# A helical minibinder against a Borreliella Bdr protein

A lone tyrosine stands out in this binding site, which is otherwise built largely of leucines, isoleucines and phenylalanines, with charged residues along its edges. The target was a Bdr family repetitive protein from Borreliella, or possibly one domain of it, and the binder was a three-helix design of 94 residues. All structures and outcomes here were computed, so they are plausible predictions that no experiment has checked.

Target sequence: MKNIMENMITNIAQDRIYKELLKLGMEQSIALDLSRIYCENKLIFEDLDKLKKQFNLRFDNLIYKIDCLEDKLNDKIDSMEYCDS

Starting binder: SESQEILEEVAIKVYMKALKVMEDAVDAIDEAINGPITKEIRKKLRKSAKDLKRYIRLVKEIIKHVKNPELKKSAKDALKKMKILLKDAKKLLN

Computed backbone of the complex, before any changes:
Amino acid sequence: MKNIMENMITNIAQDRIYKELLKLGMEQSIALDLSRIYCENKLIFEDLDKLKKQFNLRFDNLIYKIDCLEDKLNDKIDSMEYCDS
Amino acid sequence: SESQEILEEVAIKVYMKALKVMEDAVDAIDEAINGPITKEIRKKLRKSAKDLKRYIRLVKEIIKHVKNPELKKSAKDALKKMKILLKDAKKLLN
């Protein structure tokens, strides 16, 4: 009984969110997906700035590693061109 | 308006989920560039590519409709980074 009531309440909230997103002119399949995402879990307040900063450090480090690997590859190719003379 | 307030609440939640998708992609790509690409790593890369494609589409649509400039800026930044991660994941899968 409790799970059935929770499912009904979630479906009502999802339909409301979906309809409001459609009013903005949003594409139907995306509005549906967004409404489902919003309703999957109750909104939990987290420190969004902290999460963003932590991700950015990890992203920047990864890009640096990739750039270093590309630089090493390019240096190797350039040295091969010199040797062809 | 109520539609804009609802969109902002949706955008914040989608942005938080997009951060998780991007973190998982960073992990998978980092594993793939630091050693041989195992079957397990390839599975992670395929999942990340699928998730990145989904959230790129969602975030693009949010950017079109959100009026809040701070949310729009954060969404645009996430979009740029997701496109980079998707490109890298696809390279590693080939």

Each step mutated the parent, meaning the best binder so far, and was compared with it.

## The target's N-terminal helices and central phenylalanines

Step 1 combined Glu2Ser and Leu58Ile, and predicted binding was essentially unchanged. Ser2 gave up a salt bridge to target Arg16 but also removed a negative charge near target Glu20, effects that may have cancelled. In helix 2, Ile58 kept target Leu34 while losing Ile30 and Asp33. The starting design remained the parent.

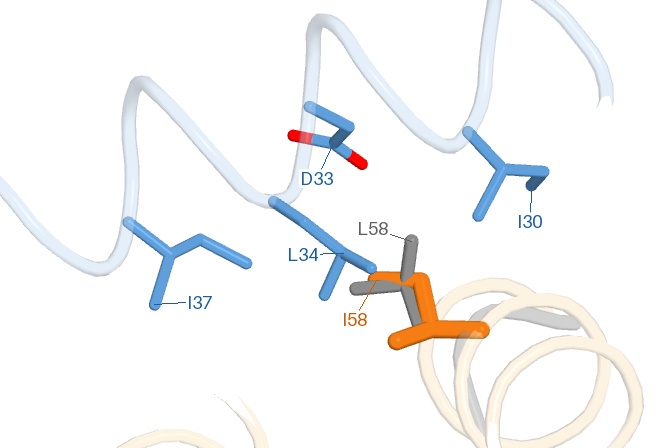
Leu58Ile near target Ile30, Asp33, Leu34 and Ile37, with the old side chain in gray, the new one in orange and target residues in blue. The close-ups each come from a single predicted structure, whose polar contacts are dashed; the description keeps to bonds found in a majority of the models.

Val26Ile and Asp77Glu, in step 2, left predicted affinity about level and were dropped. Ile26 touched the same target residues as valine had: Phe55, Arg58, Phe59 and Leu62. The longer Glu77 reached target Lys52, but an exposed salt bridge competes with water and may add little.

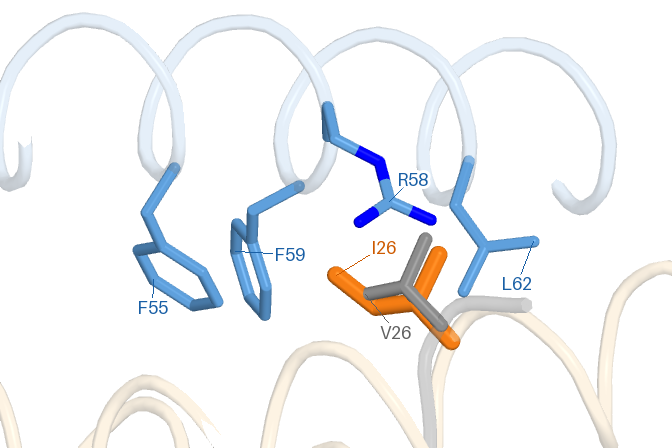
Val26Ile beside target Phe55, Arg58, Phe59 and Leu62.

Step 3, Val10Ile, did not shift predicted binding and was set aside. The larger side chain added target Leu21 to its contacts with Leu34 and Tyr38. However, binder Leu7 lost Leu21 and binder Glu9 lost its hydrogen bond to Tyr38, suggesting that contacts were mostly redistributed.

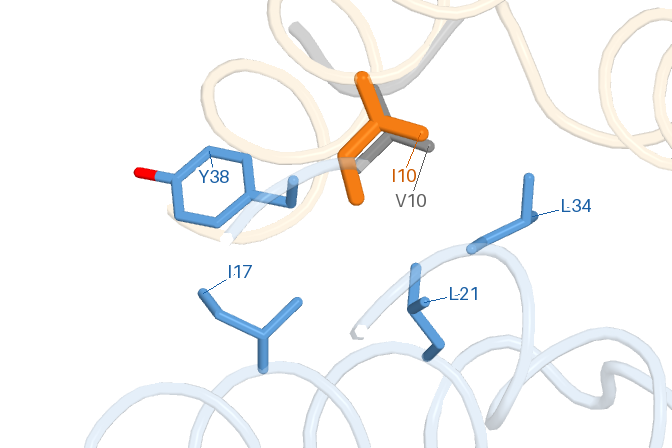
Val10Ile among target Ile17, Leu21, Leu34 and Tyr38.

With His65Arg and Asp77Glu in step 4, predicted affinity again held steady, so the parent stayed. Arg65 hydrogen-bonded to the backbone of target Gly25 as well as Leu24, and Glu77 again paired with target Lys52. Possibly offsetting this, binder Glu61 lost its hold on target Met26 and Glu27.

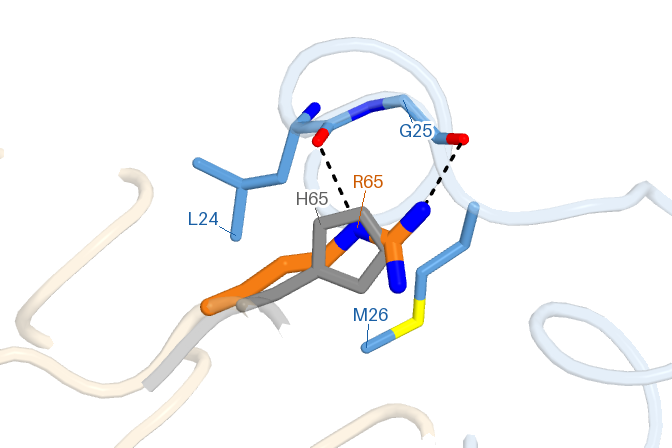
His65Arg next to target Leu24, Gly25 and Met26.

Step 5 introduced Leu7Met and Lys91Gln, with no real change in predicted binding. Met7 stayed against target Leu24 and exchanged Leu21 for Met26, one hydrophobic partner for another. Position 91 hardly met the target with either residue. Neither mutation was kept.

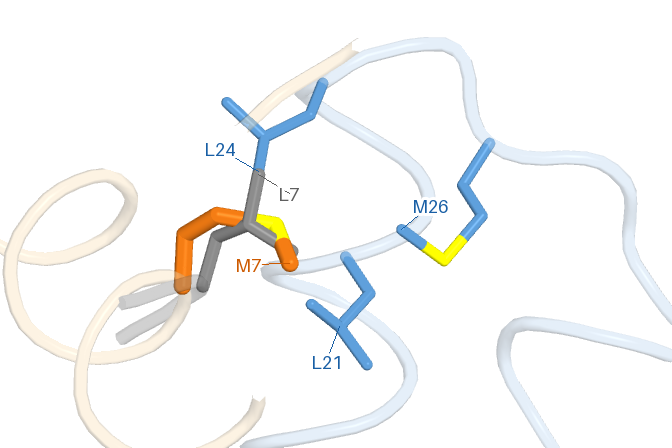
Leu7Met with target Leu21, Leu24 and Met26.

Step 6 paired Val10Lys with Glu61Ile, and predicted affinity was far lower. No reliable bound arrangement emerged, so new contacts could not be read. In the parent, Val10 lay against target Leu34 and Tyr38, where a charge would probably be costly to bury. Glu61 hydrogen-bonded to the backbone of target Glu27, which an isoleucine side chain cannot do. Either mutation could have been responsible, and both were discarded.

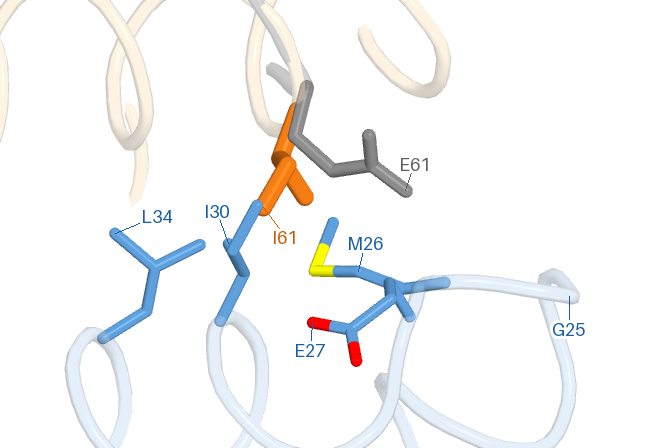
Glu61Ile, overlaid on the parent's pose, near target Gly25, Met26, Glu27, Ile30 and Leu34.

Gln4Arg, in step 7, left predicted binding unchanged and was not adopted. Arginine rested on target Leu24, which glutamine had only grazed, but binder Leu7 lost contact with target Leu21.

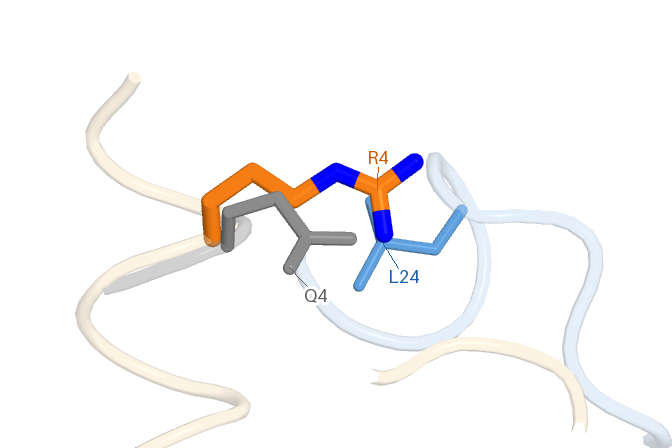
Gln4Arg beside target Leu24.

Step 8 tested Leu7Met alone, and predicted affinity matched the parent's. Methionine again traded target Leu21 for Met26, so this patch appeared to accept either nonpolar side chain. Leucine was retained.

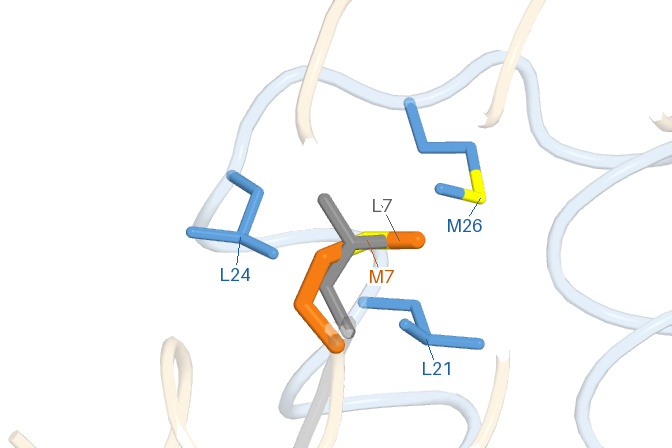
Leu7Met, as a single mutation, near target Leu21, Leu24 and Met26.

## The surface from Leu43 to Arg58 and the interface rim

In step 9, Glu23Leu improved predicted binding. Glutamate had lain against target Phe55 and Arg58, forming a salt bridge with the latter. Leucine gave up that bridge, kept both packing contacts and added target Gln54, while binder Lys20 settled against target Leu51. Covering the Phe55 ring with a nonpolar group was probably worth more than the ion pair. This variant became the parent.

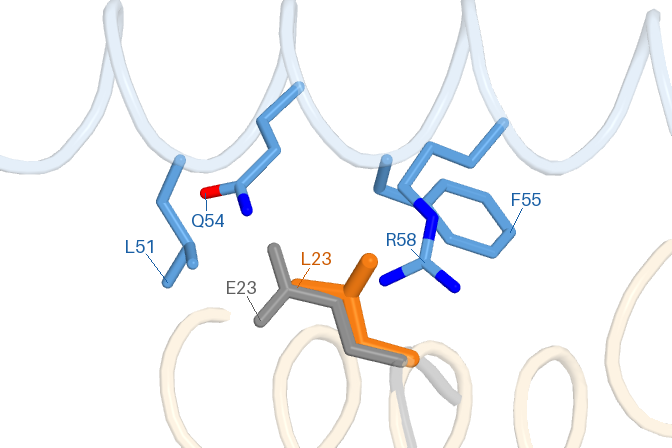
Glu23Leu with target Leu51, Gln54, Phe55 and Arg58.

Ile12Tyr followed in step 10 and made no appreciable difference to predicted affinity. The ring reached target Leu48, which isoleucine had scarcely met, but this apparently peripheral contact did not earn it a place in the parent.

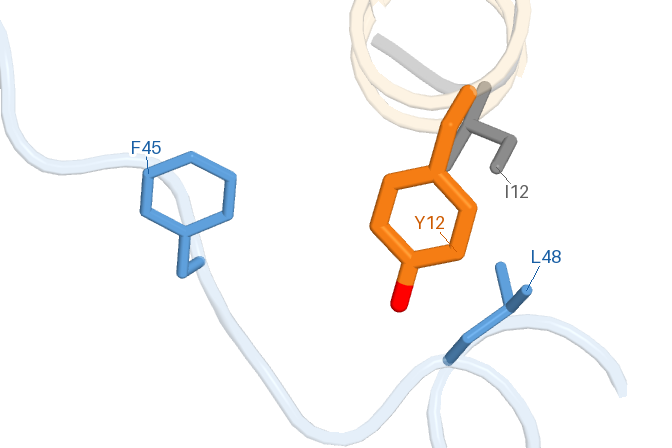
Ile12Tyr near target Phe45 and Leu48.

Predicted binding was also unchanged by Lys91Ile in step 11. Neither side chain made lasting contact with the target from this end of helix 3, and lysine stayed.

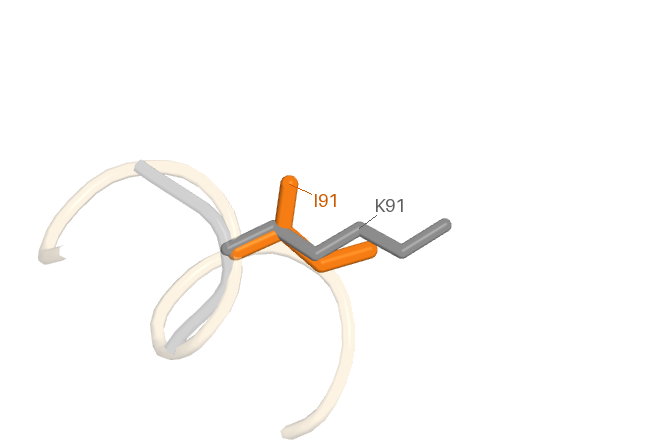
Lys91Ile, with no target residue close enough to be drawn.

Step 12 brought Ser3Glu and Met16His, and predicted affinity was similar to the parent's. His16 kept target Leu48, added Ile44 and hydrogen-bonded to Glu46. Glu3 replaced a hydrogen bond to target Glu20 with a nearby like charge. A gain may have masked a loss, and the pair was dropped.

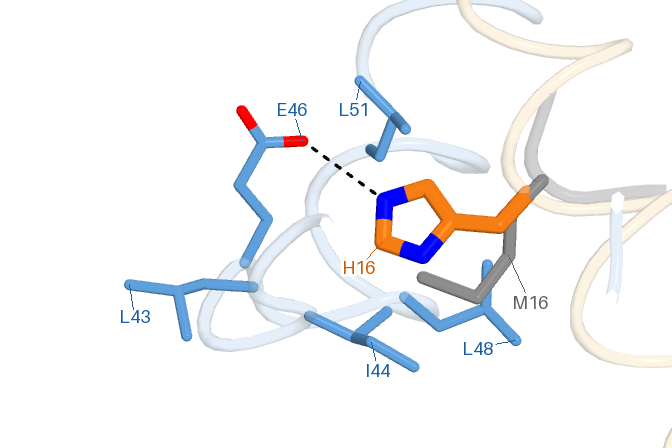
Met16His among target Leu43, Ile44, Glu46, Leu48 and Leu51.

Ile6Val, in step 13, had a neutral effect on predicted binding and was not kept. Valine still reached target Ile17 and Glu20, so isoleucine's extra carbon seemed dispensable.

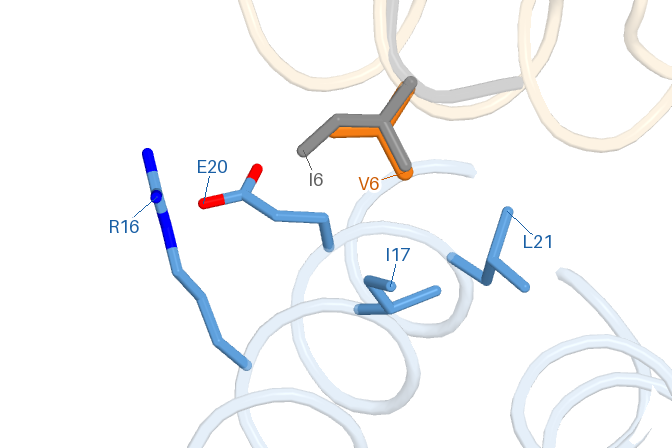
Ile6Val near target Arg16, Ile17, Glu20 and Leu21.

For Tyr15His with Met16Asp in step 14, predicted affinity stayed about the same, as did the parent. Both positions largely withdrew from target Leu48, and Asp16 met target Leu43 instead. Binder Leu19 picked up Leu48, which may have compensated.

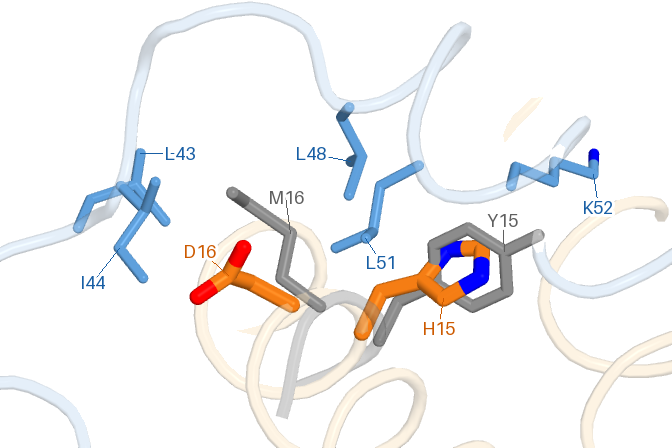
Met16Asp and Tyr15His beside target Leu43, Ile44, Leu48, Leu51 and Lys52.

Step 15, Arg54Lys, left predicted binding unchanged and was set aside. The shorter lysine lost the salt bridge to target Asp33 and only brushed Ile37, suggesting that this bridge contributed little.

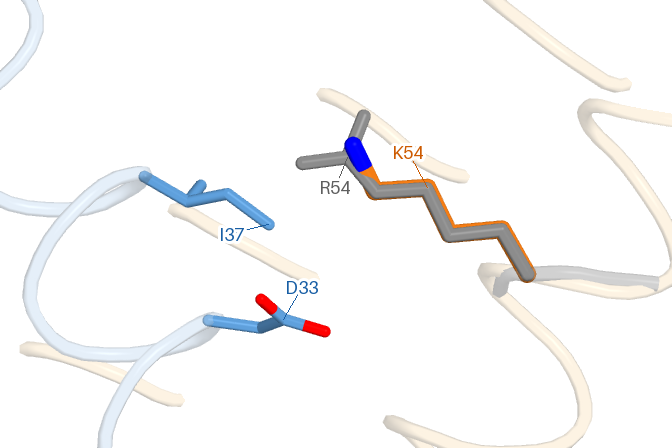
Arg54Lys near target Asp33 and Ile37.

## Along binder helix 1, from target Arg16 to Leu69

Step 16 combined Leu7Glu with Ile33Val and reduced predicted binding. Glu7 kept target Leu24 but lost Leu21, placing a charge on a hydrophobic patch. The smaller Val33 fell almost out of reach of target Lys65 and Leu69. Both mutations thinned nonpolar packing, and their shares of the loss could not be separated. Both were discarded.

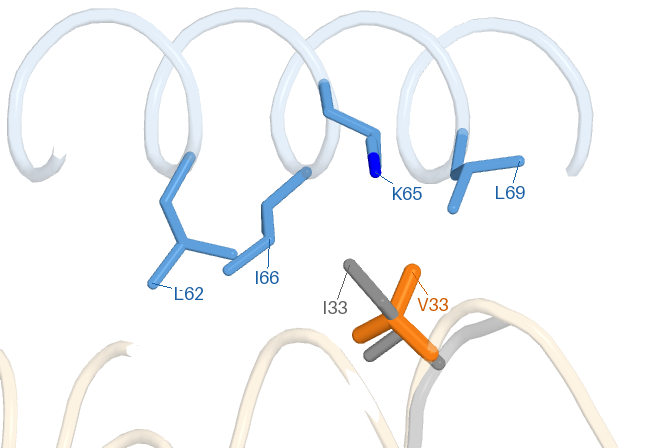
Ile33Val facing target Leu62, Lys65, Ile66 and Leu69.

Step 17 combined Glu2Lys with Lys13Val and gave higher predicted affinity. Val13 lost lysine's hydrogen bond to the backbone of target Tyr38 but packed against both Tyr38 and Asn41. Binder Lys17 switched from target Ile37 and Glu40 to a hydrogen bond with Asn41. Lys2 exchanged a salt bridge with target Arg16 for a like-charge approach, while removing the repulsion with Glu20. A compact nonpolar residue beside the tyrosine is a plausible explanation, but neither mutation was tested alone. Both entered the parent.

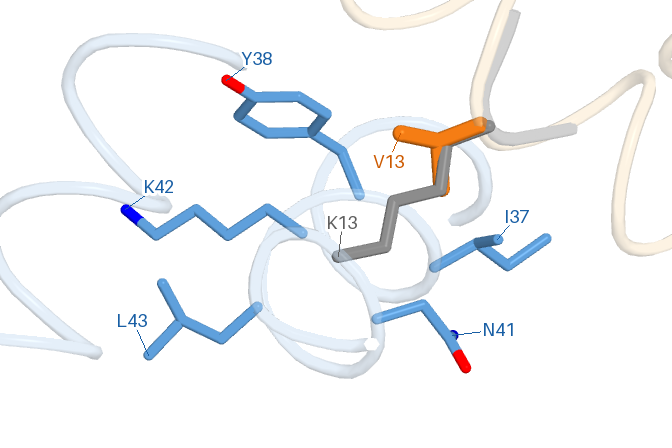
Lys13Val with target Ile37, Tyr38, Asn41, Lys42 and Leu43.

With Gln4Ala and Ile33Asn in step 18, predicted binding was unchanged, and neither was kept. Position 4 still only skimmed target Leu24, while Asn33 held target Leu69 and lost Lys65. This tolerance at position 33 hinted, without proving it, that Leu7Glu had been the costlier mutation in step 16.

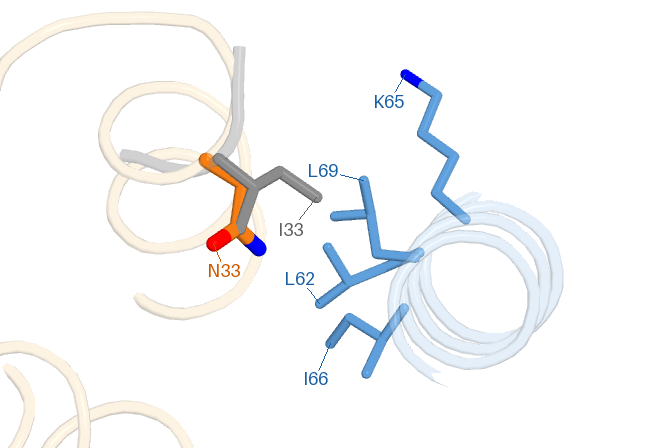
Ile33Asn facing target Leu62, Lys65, Ile66 and Leu69.

Leu23Glu and Asp88Met, in step 19, lowered predicted affinity and were rejected. Met88 gained packing against target Ile66. The restored Glu23 kept only target Phe55, losing Leu51, Gln54 and Arg58, and binder Lys20 lost target Glu46 and Leu51. Step 9 made position 23 the likelier cause, although Met88 may have contributed.

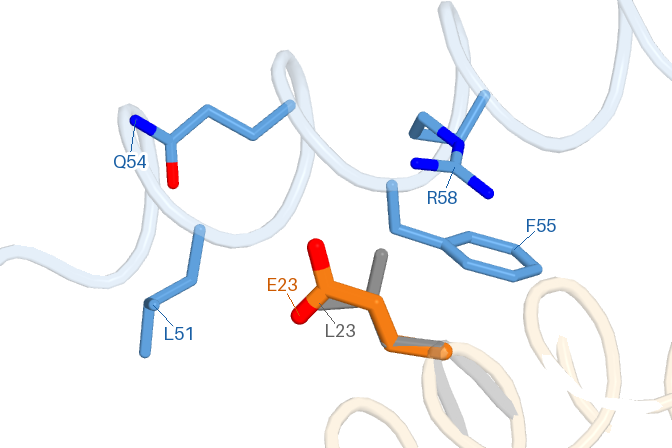
Leu23Glu with target Leu51, Gln54, Phe55 and Arg58.

## The complex and the target's preferences

The best design came from step 17 and carried Glu2Lys, Lys13Val and Glu23Leu. Its predicted binding was greatly improved over the start, and its interface was modelled with confidence.

Final binder: SKSQEILEEVAIVVYMKALKVMLDAVDAIDEAINGPITKEIRKKLRKSAKDLKRYIRLVKEIIKHVKNPELKKSAKDALKKMKILLKDAKKLLN

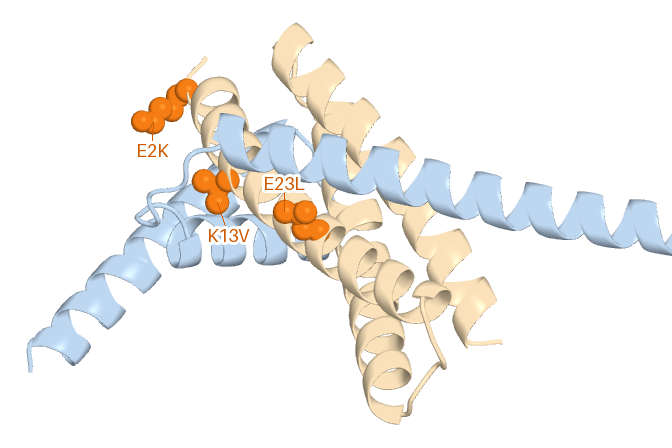
The whole final complex, with the target in pale blue, the binder in pale orange and side chains that differ from the start as orange spheres.

The predictions favored a long, mostly nonpolar face on binder helix 1, spanning two target patches. On the first, aliphatic residues at binder positions 6, 7, 10 and 14 covered target Ile17, Leu21, Leu24, Leu34 and Tyr38, supported by Leu58 and Ile62 from helix 2. Similar hydrophobic side chains were interchangeable at 6, 7 and 10. Valine at 13 was favored beside the tyrosine, though only in combination with Lys2.

On the second patch, binder Leu19, Met22, Leu23 and Val26 gathered around target Phe55, while binder Ile84 and Leu85 covered target Phe59. Leucine over glutamate at position 23 was the best-supported preference.

Polar residues lined the edges: binder Glu61 and His65 hydrogen-bonded to the target backbone around Leu24 to Glu27, and binder Asp27 and Asp30 paired with target Arg58 and Lys65. Adding or removing rim salt bridges, or extending peripheral contacts, generally brought no predicted gain. The predictions argued against glutamate at 23 and, on evidence from paired mutations only, against charges at 7 or 10 and isoleucine at 61.